A methionine on one of the target's helices marks this binding site, its flexible, oily side chain set among small hydrophobic residues and charged ones. The target is molybdopterin adenylyltransferase from an unclassified Candidatus Omnitrophota bacterium, and the binder is a nanobody.

Target sequence: MRAAVVTISDRSFRGERPDMSGPILQELLQGIDAEVIETALVPDDAMLIARSLVRLADAKCCEVILTTGGTGLSPRDVTPEATRQVIEKELLGVELALHQESLRHTPLAMLSRAVAGVRGRSLIINFPGSPKAVKECFAIVQPILGHAVKLLRNENPYAFHETSGTQTR

Starting nanobody: QVQLVETGGGLVQAGGSLRLSCATSGFTSRNYYQGWYRQAPGKERELVASINSGGGASYADSVKGRFTISRDNAKNTISLEMNSLKPDDTAVYYCNILILPRGSSENWGQGTQVTVSS

Co-folded model of the target and the binder:
Amino acid sequence: MRAAVVTISDRSFRGERPDMSGPILQELLQGIDAEVIETALVPDDAMLIARSLVRLADAKCCEVILTTGGTGLSPRDVTPEATRQVIEKELLGVELALHQESLRHTPLAMLSRAVAGVRGRSLIINFPGSPKAVKECFAIVQPILGHAVKLLRNENPYAFHETSGTQTR
Amino acid sequence: QVQLVETGGGLVQAGGSLRLSCATSGFTSRNYYQGWYRQAPGKERELVASINSGGGASYADSVKGRFTISRDNAKNTISLEMNSLKPDDTAVYYCNILILPRGSSENWGQGTQVTVSS
């Protein structure tokens, strides 16, 4: 399983605050034997977020891309909007499961705008910015990551009669 | 097939103004970002300003209040109006388009030199 972690934080990008949540996601992914291909640190800018997600999905062929930060109501919080522009399928079930877990811990989770979705063979999931919330949310999605990646690896066989027949022709 | 043609660079005194333009052609998606990046000698290329297909603009902190990005949809042109220029703004400025649907690409202009003298 090829994975990437993207931290979205203006302050961490400027060196004004250490990134605490990105390293936690990296460790959690390594704990399930995922290969973390890249960790990235990006400011709260929609173009730079989208660029990072596209590069990690399309050029780096990451199968799981986890973001942390930028999912709240601040004017600078644009991770959900950038993610929606990049994904081809939204995973409402994952979004619901993450919101349900976060609501167990705080009613302020109602203000989160996190997105989960698919681009090609890449699963992209927005995580909250805090280290504690990252751990809580990862525990919810971890059981389905392996199965989801397996399904995405087989997505092209369902379209093989409609493409130029690369292997079956 | 995507082509980006930059114009408007040059030499200007500190406190002066320049307007960069970038004509873009050869794409059909409505899901993209356009922007201006700059690269000073010995430094990494950095985003200066971006604009989405709906006209929403964003700026680097170092240029906020001094630079304005705009798009003319009829001409498929983005512009960067640069006011109150400083020597630290000296760089090669690159026009960029990021086309988001899969199978698309990020495309760059050749760059235009902006030099701000004391």

All structures here are computed, and every verdict on binding is a prediction drawn from a modelled interface. Numbering runs sequentially along each chain, with no antibody scheme.

That methionine is the target's Met47. At the start, the binder's Tyr33, Tyr37 and Ser50 lie against it, while the CDR3 loop reaches the target's Arg51, Gln85, Glu88 and Arg119.

Would R30T in CDR1 and G103P in CDR3, replacing residues with no steady target contact, give a better binder? No, a far worse one is predicted, with no dependable placement on the target. The contacts don't explain why, and neither change can be singled out.

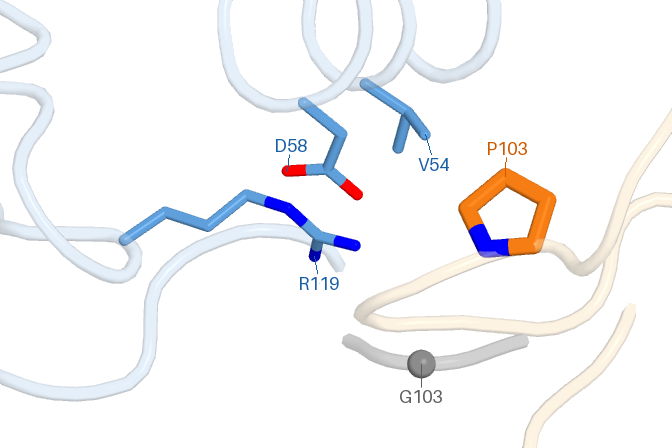
G103P is laid onto the earlier pose, with the old residue gray, the new one orange and the target's Val54, Asp58 and Arg119 blue. In every panel, a dashed line is a polar contact in that particular model; a bond that most other predictions lack is treated as absent in the text.

Does binding get worse or better with Q34N and P101E, where the old residues only graze the target's Met47 and Arg119, respectively? Better, by prediction, and both changes carry forward. Asn34 has no steady contact, and Glu101 still only grazes Arg119. A negative charge near that arginine may help, but no new salt bridge appears to account for the gain.

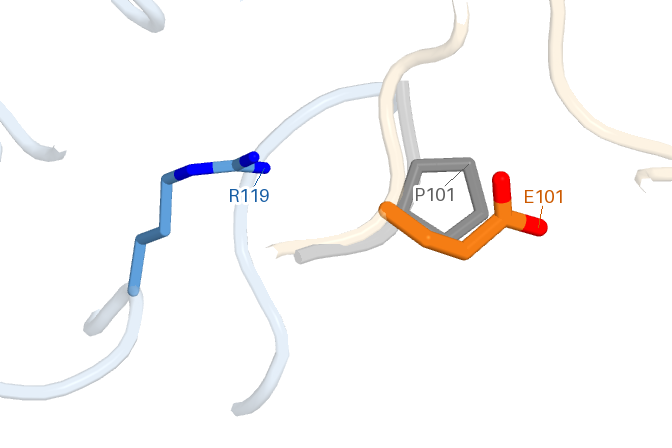
P101E is shown beside the target's Arg119.

In what direction would Y33R and R102Q move binding? The binder's Tyr33 rests on the target's Ala46, Met47 and Gln85 and hydrogen-bonds to the last, while its Arg102 lies along Arg119 and Gly120 and forms a salt bridge with Glu88. Predicted binding moves sharply downward, and no reliable pose emerges. Losing an aromatic face and a charge pair together is probably too much.

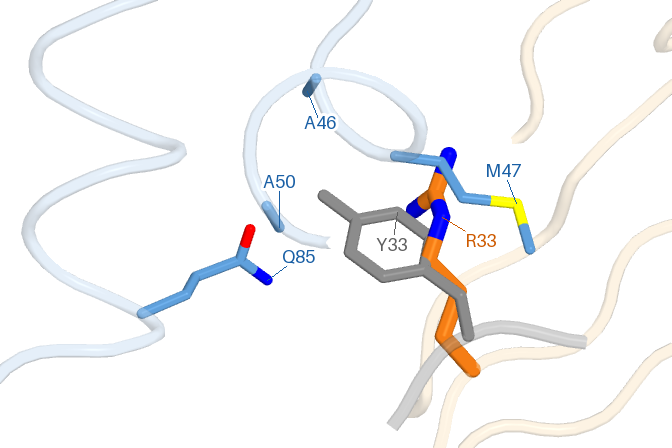
Y33R is overlaid on the earlier pose near the target's Ala46, Met47, Ala50 and Gln85.

How does a variant with L98D and G103L compare with the best design so far? In CDR3, Leu98 leans on the target's Met47 and Arg51, and Gly103 brushes Asp58. The variant is expected to bind far more weakly, and its position is uncertain. Aspartate may be costly to bury beside methionine, and leucine may crowd the loop.

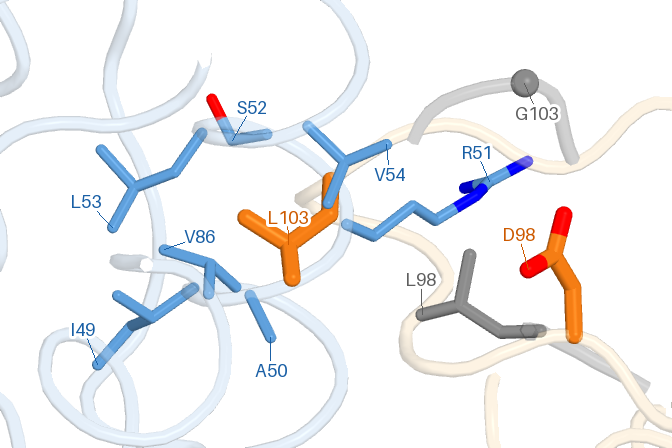
L98D and G103L are placed on the earlier pose, with target residues including Ala50, Arg51 and Val54.

Would Y33R with L98K, replacing two side chains that touch the target's Met47, make a better binder? No, the prediction is far worse, again without a trustworthy pose. Positive charges probably suit neither that nonpolar patch nor the target's nearby Arg51.

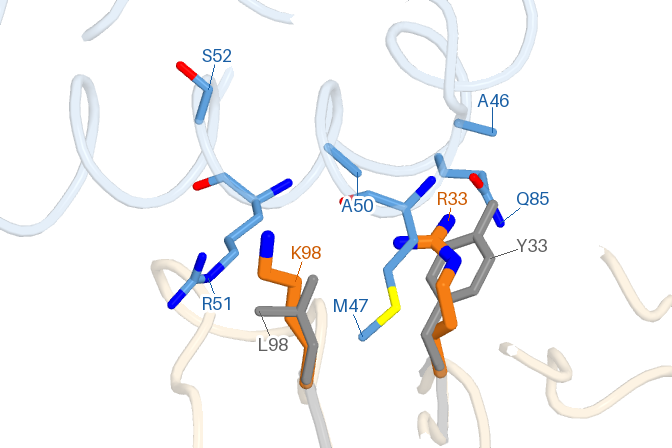
Y33R and L98K are superimposed on the earlier pose around the target's Ala46, Met47, Arg51 and Gln85.

Is binding better or worse with Y33W and E101V, which replace the tyrosine bonded to the target's Gln85 and the glutamate skimming Arg119? Much worse, as modelled. Trp33 keeps the tyrosine's neighbors and adds the target's Ala50, but lacks the hydrogen bond, and Val101 still only skims Arg119. The binder's Asn31 loses its bond to the Gln85 backbone, while Tyr37 and Leu98 come off Met47. The larger ring may disturb the fit around it.

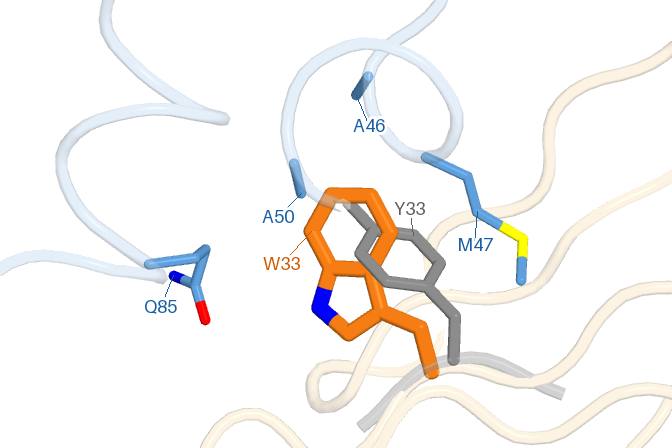
Y33W appears with the target's Ala46, Met47, Ala50 and Gln85.

Which way, if any, would G103P and S104A move binding? In CDR3, Gly103 brushes the target's Asp58, and Ser104 has no steady partner. Predicted binding moves upward, and both changes join the best design so far.

Ala104 settles against the target's Val54 and makes a backbone hydrogen bond to Asp58, while Pro103 only grazes Asp58 and Arg119. The binder's Leu100 now also reaches Val54, and its Arg102 reaches Asp58. Proline may stiffen the loop while alanine supplies a small nonpolar contact. Yet G103P was also part of the first, losing trial, so its value may depend on its company.

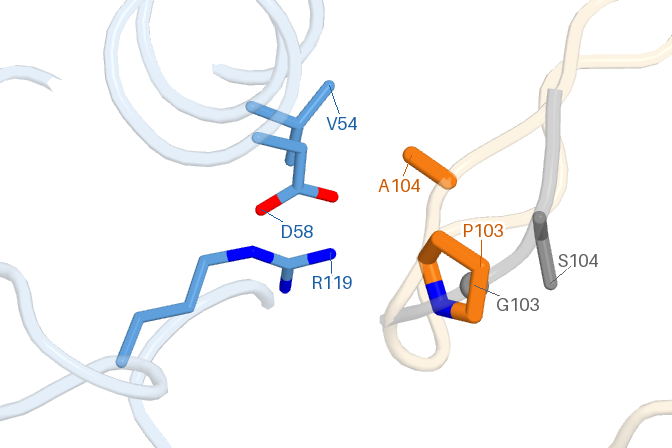
S104A and G103P are drawn with the target's Val54, Asp58 and Arg119.

How well does the nanobody bind with Y33D and S50Y, which replace CDR1 and CDR2 residues lying against the target's Met47? Far more weakly than the best design so far, the prediction says. The pose shifts, with Asp33 forming a salt bridge to the target's Arg51 and Tyr50 covering Met47, Leu48 and Arg51. The hydrogen bonds from binder positions 31 and 33 to Gln85 vanish, and framework residues Tyr37 and Leu47 leave Met47. The new contacts apparently cannot repay those losses.

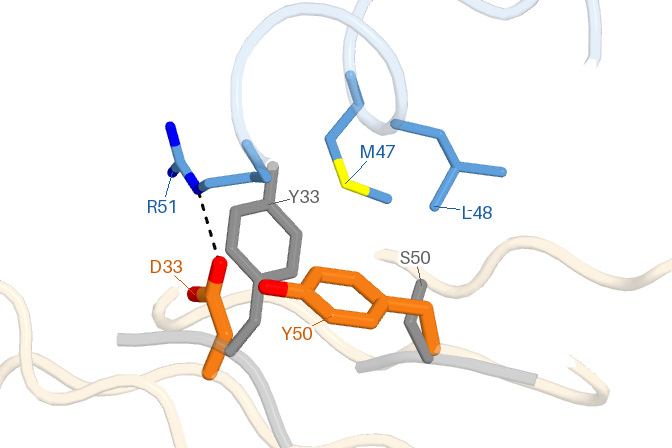
Y33D and S50Y are shown by the target's Met47, Leu48 and Arg51, with the old binder laid onto the new pose.

Would S58Y and L100F yield a better binder? Ser58 in CDR2 hydrogen-bonds to the target's Asp45, and the binder's Leu100 nestles among Ala50, Val54, Gln85 and Val86, its backbone bonded to Arg119. No, a much worse one is expected. Phe100 keeps all those partners, and the binder's Asn31 gains a bond to Gln85, but Tyr58 trades the Asp45 bond for contact with Ala46. Either that trade or a tight fit for phenylalanine could be responsible.

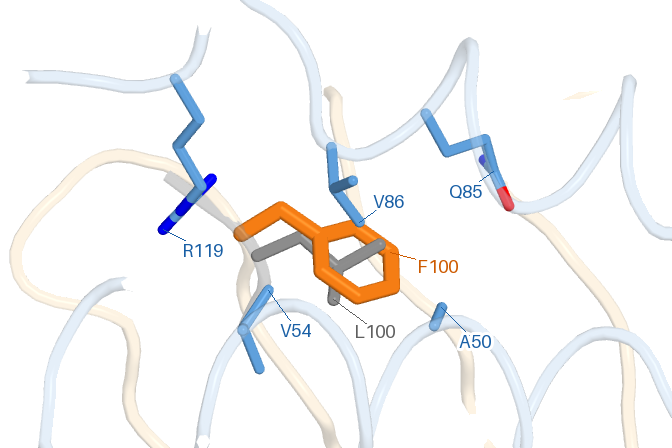
L100F sits among the target's Ala50, Val54, Gln85, Val86 and Arg119.

Does binding improve or decline with S50K and Y59E in CDR2, where Ser50 touches the target's Met47 and Tyr59 just reaches Arg76? It is predicted to decline. Lys50 stays on Met47 and forms a salt bridge with the target's Asp45, while Glu59 has no steady contact. The binder's Tyr37 swaps Met47 for a hydrogen bond to Arg51, its Tyr33 leaves Ala46, and its Leu47 leaves Leu48. The charge pair seems to come at the expense of nonpolar packing.

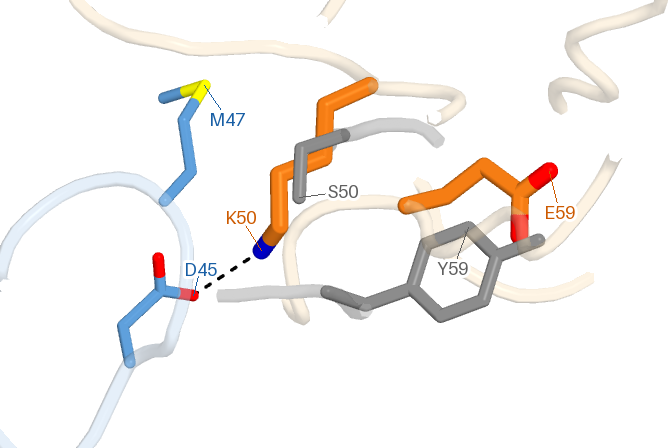
S50K and Y59E are pictured with the target's Asp45 and Met47.

Where would E101P and E106D take binding, given that Glu101 grazes the target's Arg119 and Glu106 both lies against Arg51 and pairs with its charge? Steeply downward, by prediction. The restored Pro101 makes a backbone hydrogen bond to Arg119, and Asp106 keeps the salt bridge without the packing. The binder's Leu98 loses Met47, and its Leu100 loses Ala50 and Val54. A shorter acid or a stiffer backbone may pull CDR3 out of its seat.

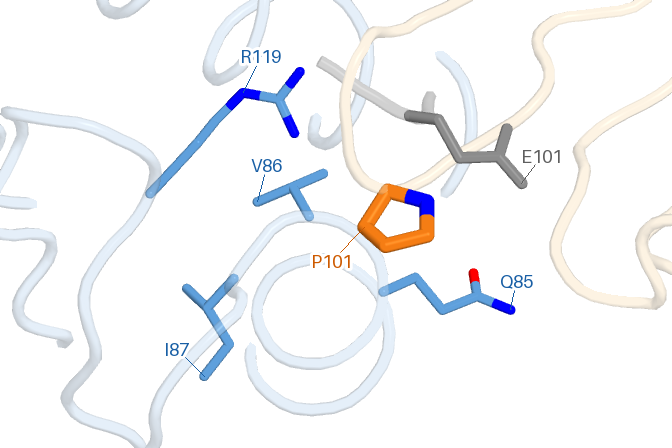
E101P is seen near the target's Gln85, Val86, Ile87 and Arg119.

How does a variant with G35F and L100V compare? Gly35 in CDR1 hardly meets the target's Met47, while the binder's Leu100 spans Ala50, Val54, Gln85 and Val86. Modelled binding is far weaker. Phe35 presses on Met47 and Arg51, but the binder's Tyr37 and Leu47 lose Met47. Val100 retains only Val54 and the backbone bond to Arg119. Valine looks too short, and the added ring may displace its neighbors.

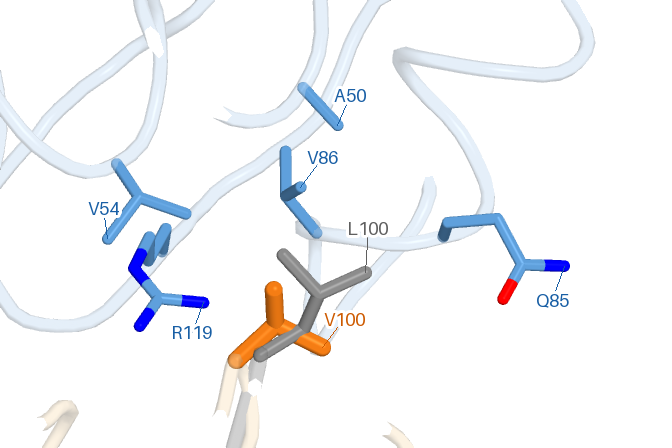
L100V is shown with the target's Ala50, Val54, Gln85, Val86 and Arg119.

Would L98V and E101D give a better binder, shortening the leucine on the target's Met47 and Arg51 and the glutamate near Arg119? No, the computed result is far worse. Val98 scarcely reaches either partner, and Asp101 remains marginal. The binder's Asp61 also loses its salt bridge to the target's Arg14, and its Arg102 leaves Asp58. Lost reach at position 98 is a plausible cause, conservative as both changes look.

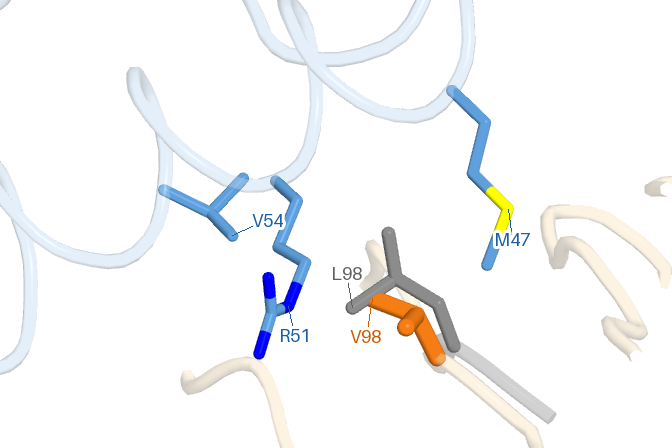
L98V appears beside the target's Met47, Arg51 and Val54.

Does binding get worse or better with Y33D and S50E, replacing two residues in contact with the target's Met47? Far worse, the prediction suggests, with no convincing placement. Acids probably fare poorly against methionine, and the target's nearby Asp45 may repel them.

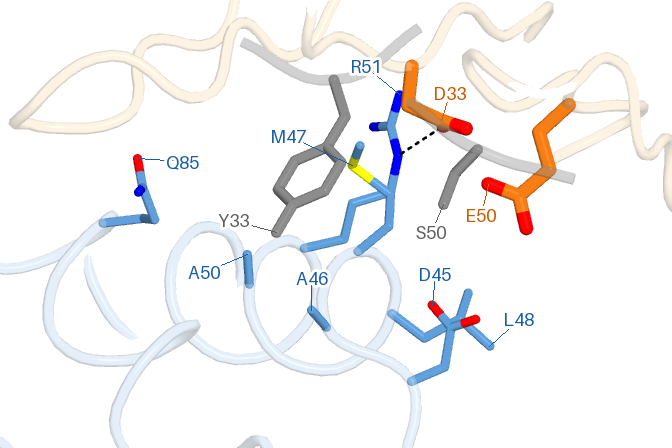
Y33D and S50E are drawn with target residues including Asp45, Met47, Arg51 and Gln85.

In what direction would N31T and Y33G move binding, when both old CDR1 residues hydrogen-bond to the target's Gln85 and the tyrosine also covers Ala46 and Met47? Far downward, as computed. Thr31 touches Gln85 without the bond, and Gly33 barely reaches Met47. The binder's Tyr37 and Leu47 slip off Met47, and its Leu100 off Val54. New hydrogen bonds from its Ser50 to Asp45 and Ser58 to Arg76 apparently cannot replace the missing ring and Gln85 bonds.

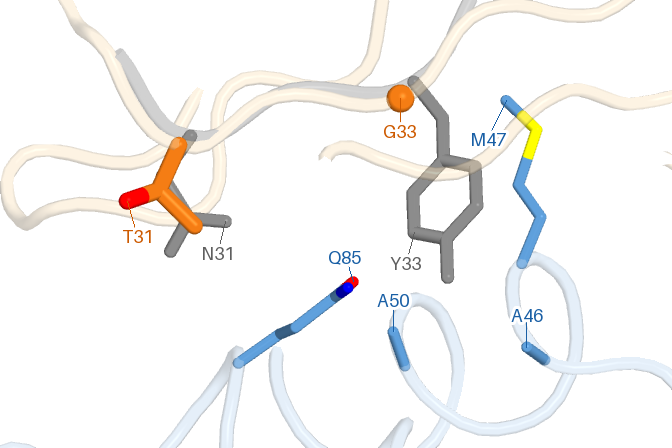
Y33G and N31T are shown near the target's Ala46, Met47, Ala50 and Gln85.

The best design overall comes from the seventh trial. It carries Q34N, P101E, G103P and S104A, has a confidently modelled interface, and is predicted to bind far better than the start.

Final nanobody: QVQLVETGGGLVQAGGSLRLSCATSGFTSRNYYNGWYRQAPGKERELVASINSGGGASYADSVKGRFTISRDNAKNTISLEMNSLKPDDTAVYYCNILILERPASENWGQGTQVTVSS

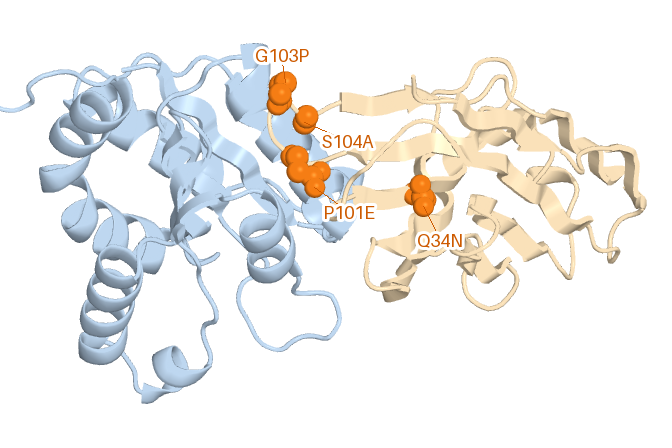
The whole final complex shows the target in pale blue and the binder in pale orange, with side chains that differ from the start as orange spheres.

The predictions favor a snug, uncharged collar around the target's Met47, built from the binder's Tyr33, Tyr37, Leu47, Leu98 and small Ser50. Tyrosine suits position 33 because it offers both a ring and a hydrogen bond to the target's Gln85. In CDR3, they favor leucine at 100 and alanine at 104 against the target's Val54, accompanied by Glu101 and Pro103. Polar pairs surround this core: binder Asn31 with the target's Gln85 backbone, Ser58 with Asp45, Asp61 with Arg14, Arg102 with Glu88, and Glu106 with Arg51.

Because changes always come in pairs here, each preference is an inference. Taken together, the predictions argue against adding charge or bulk around the target's Met47, shortening the binder's Leu98 or Leu100, or accepting a new salt bridge at the cost of existing packing.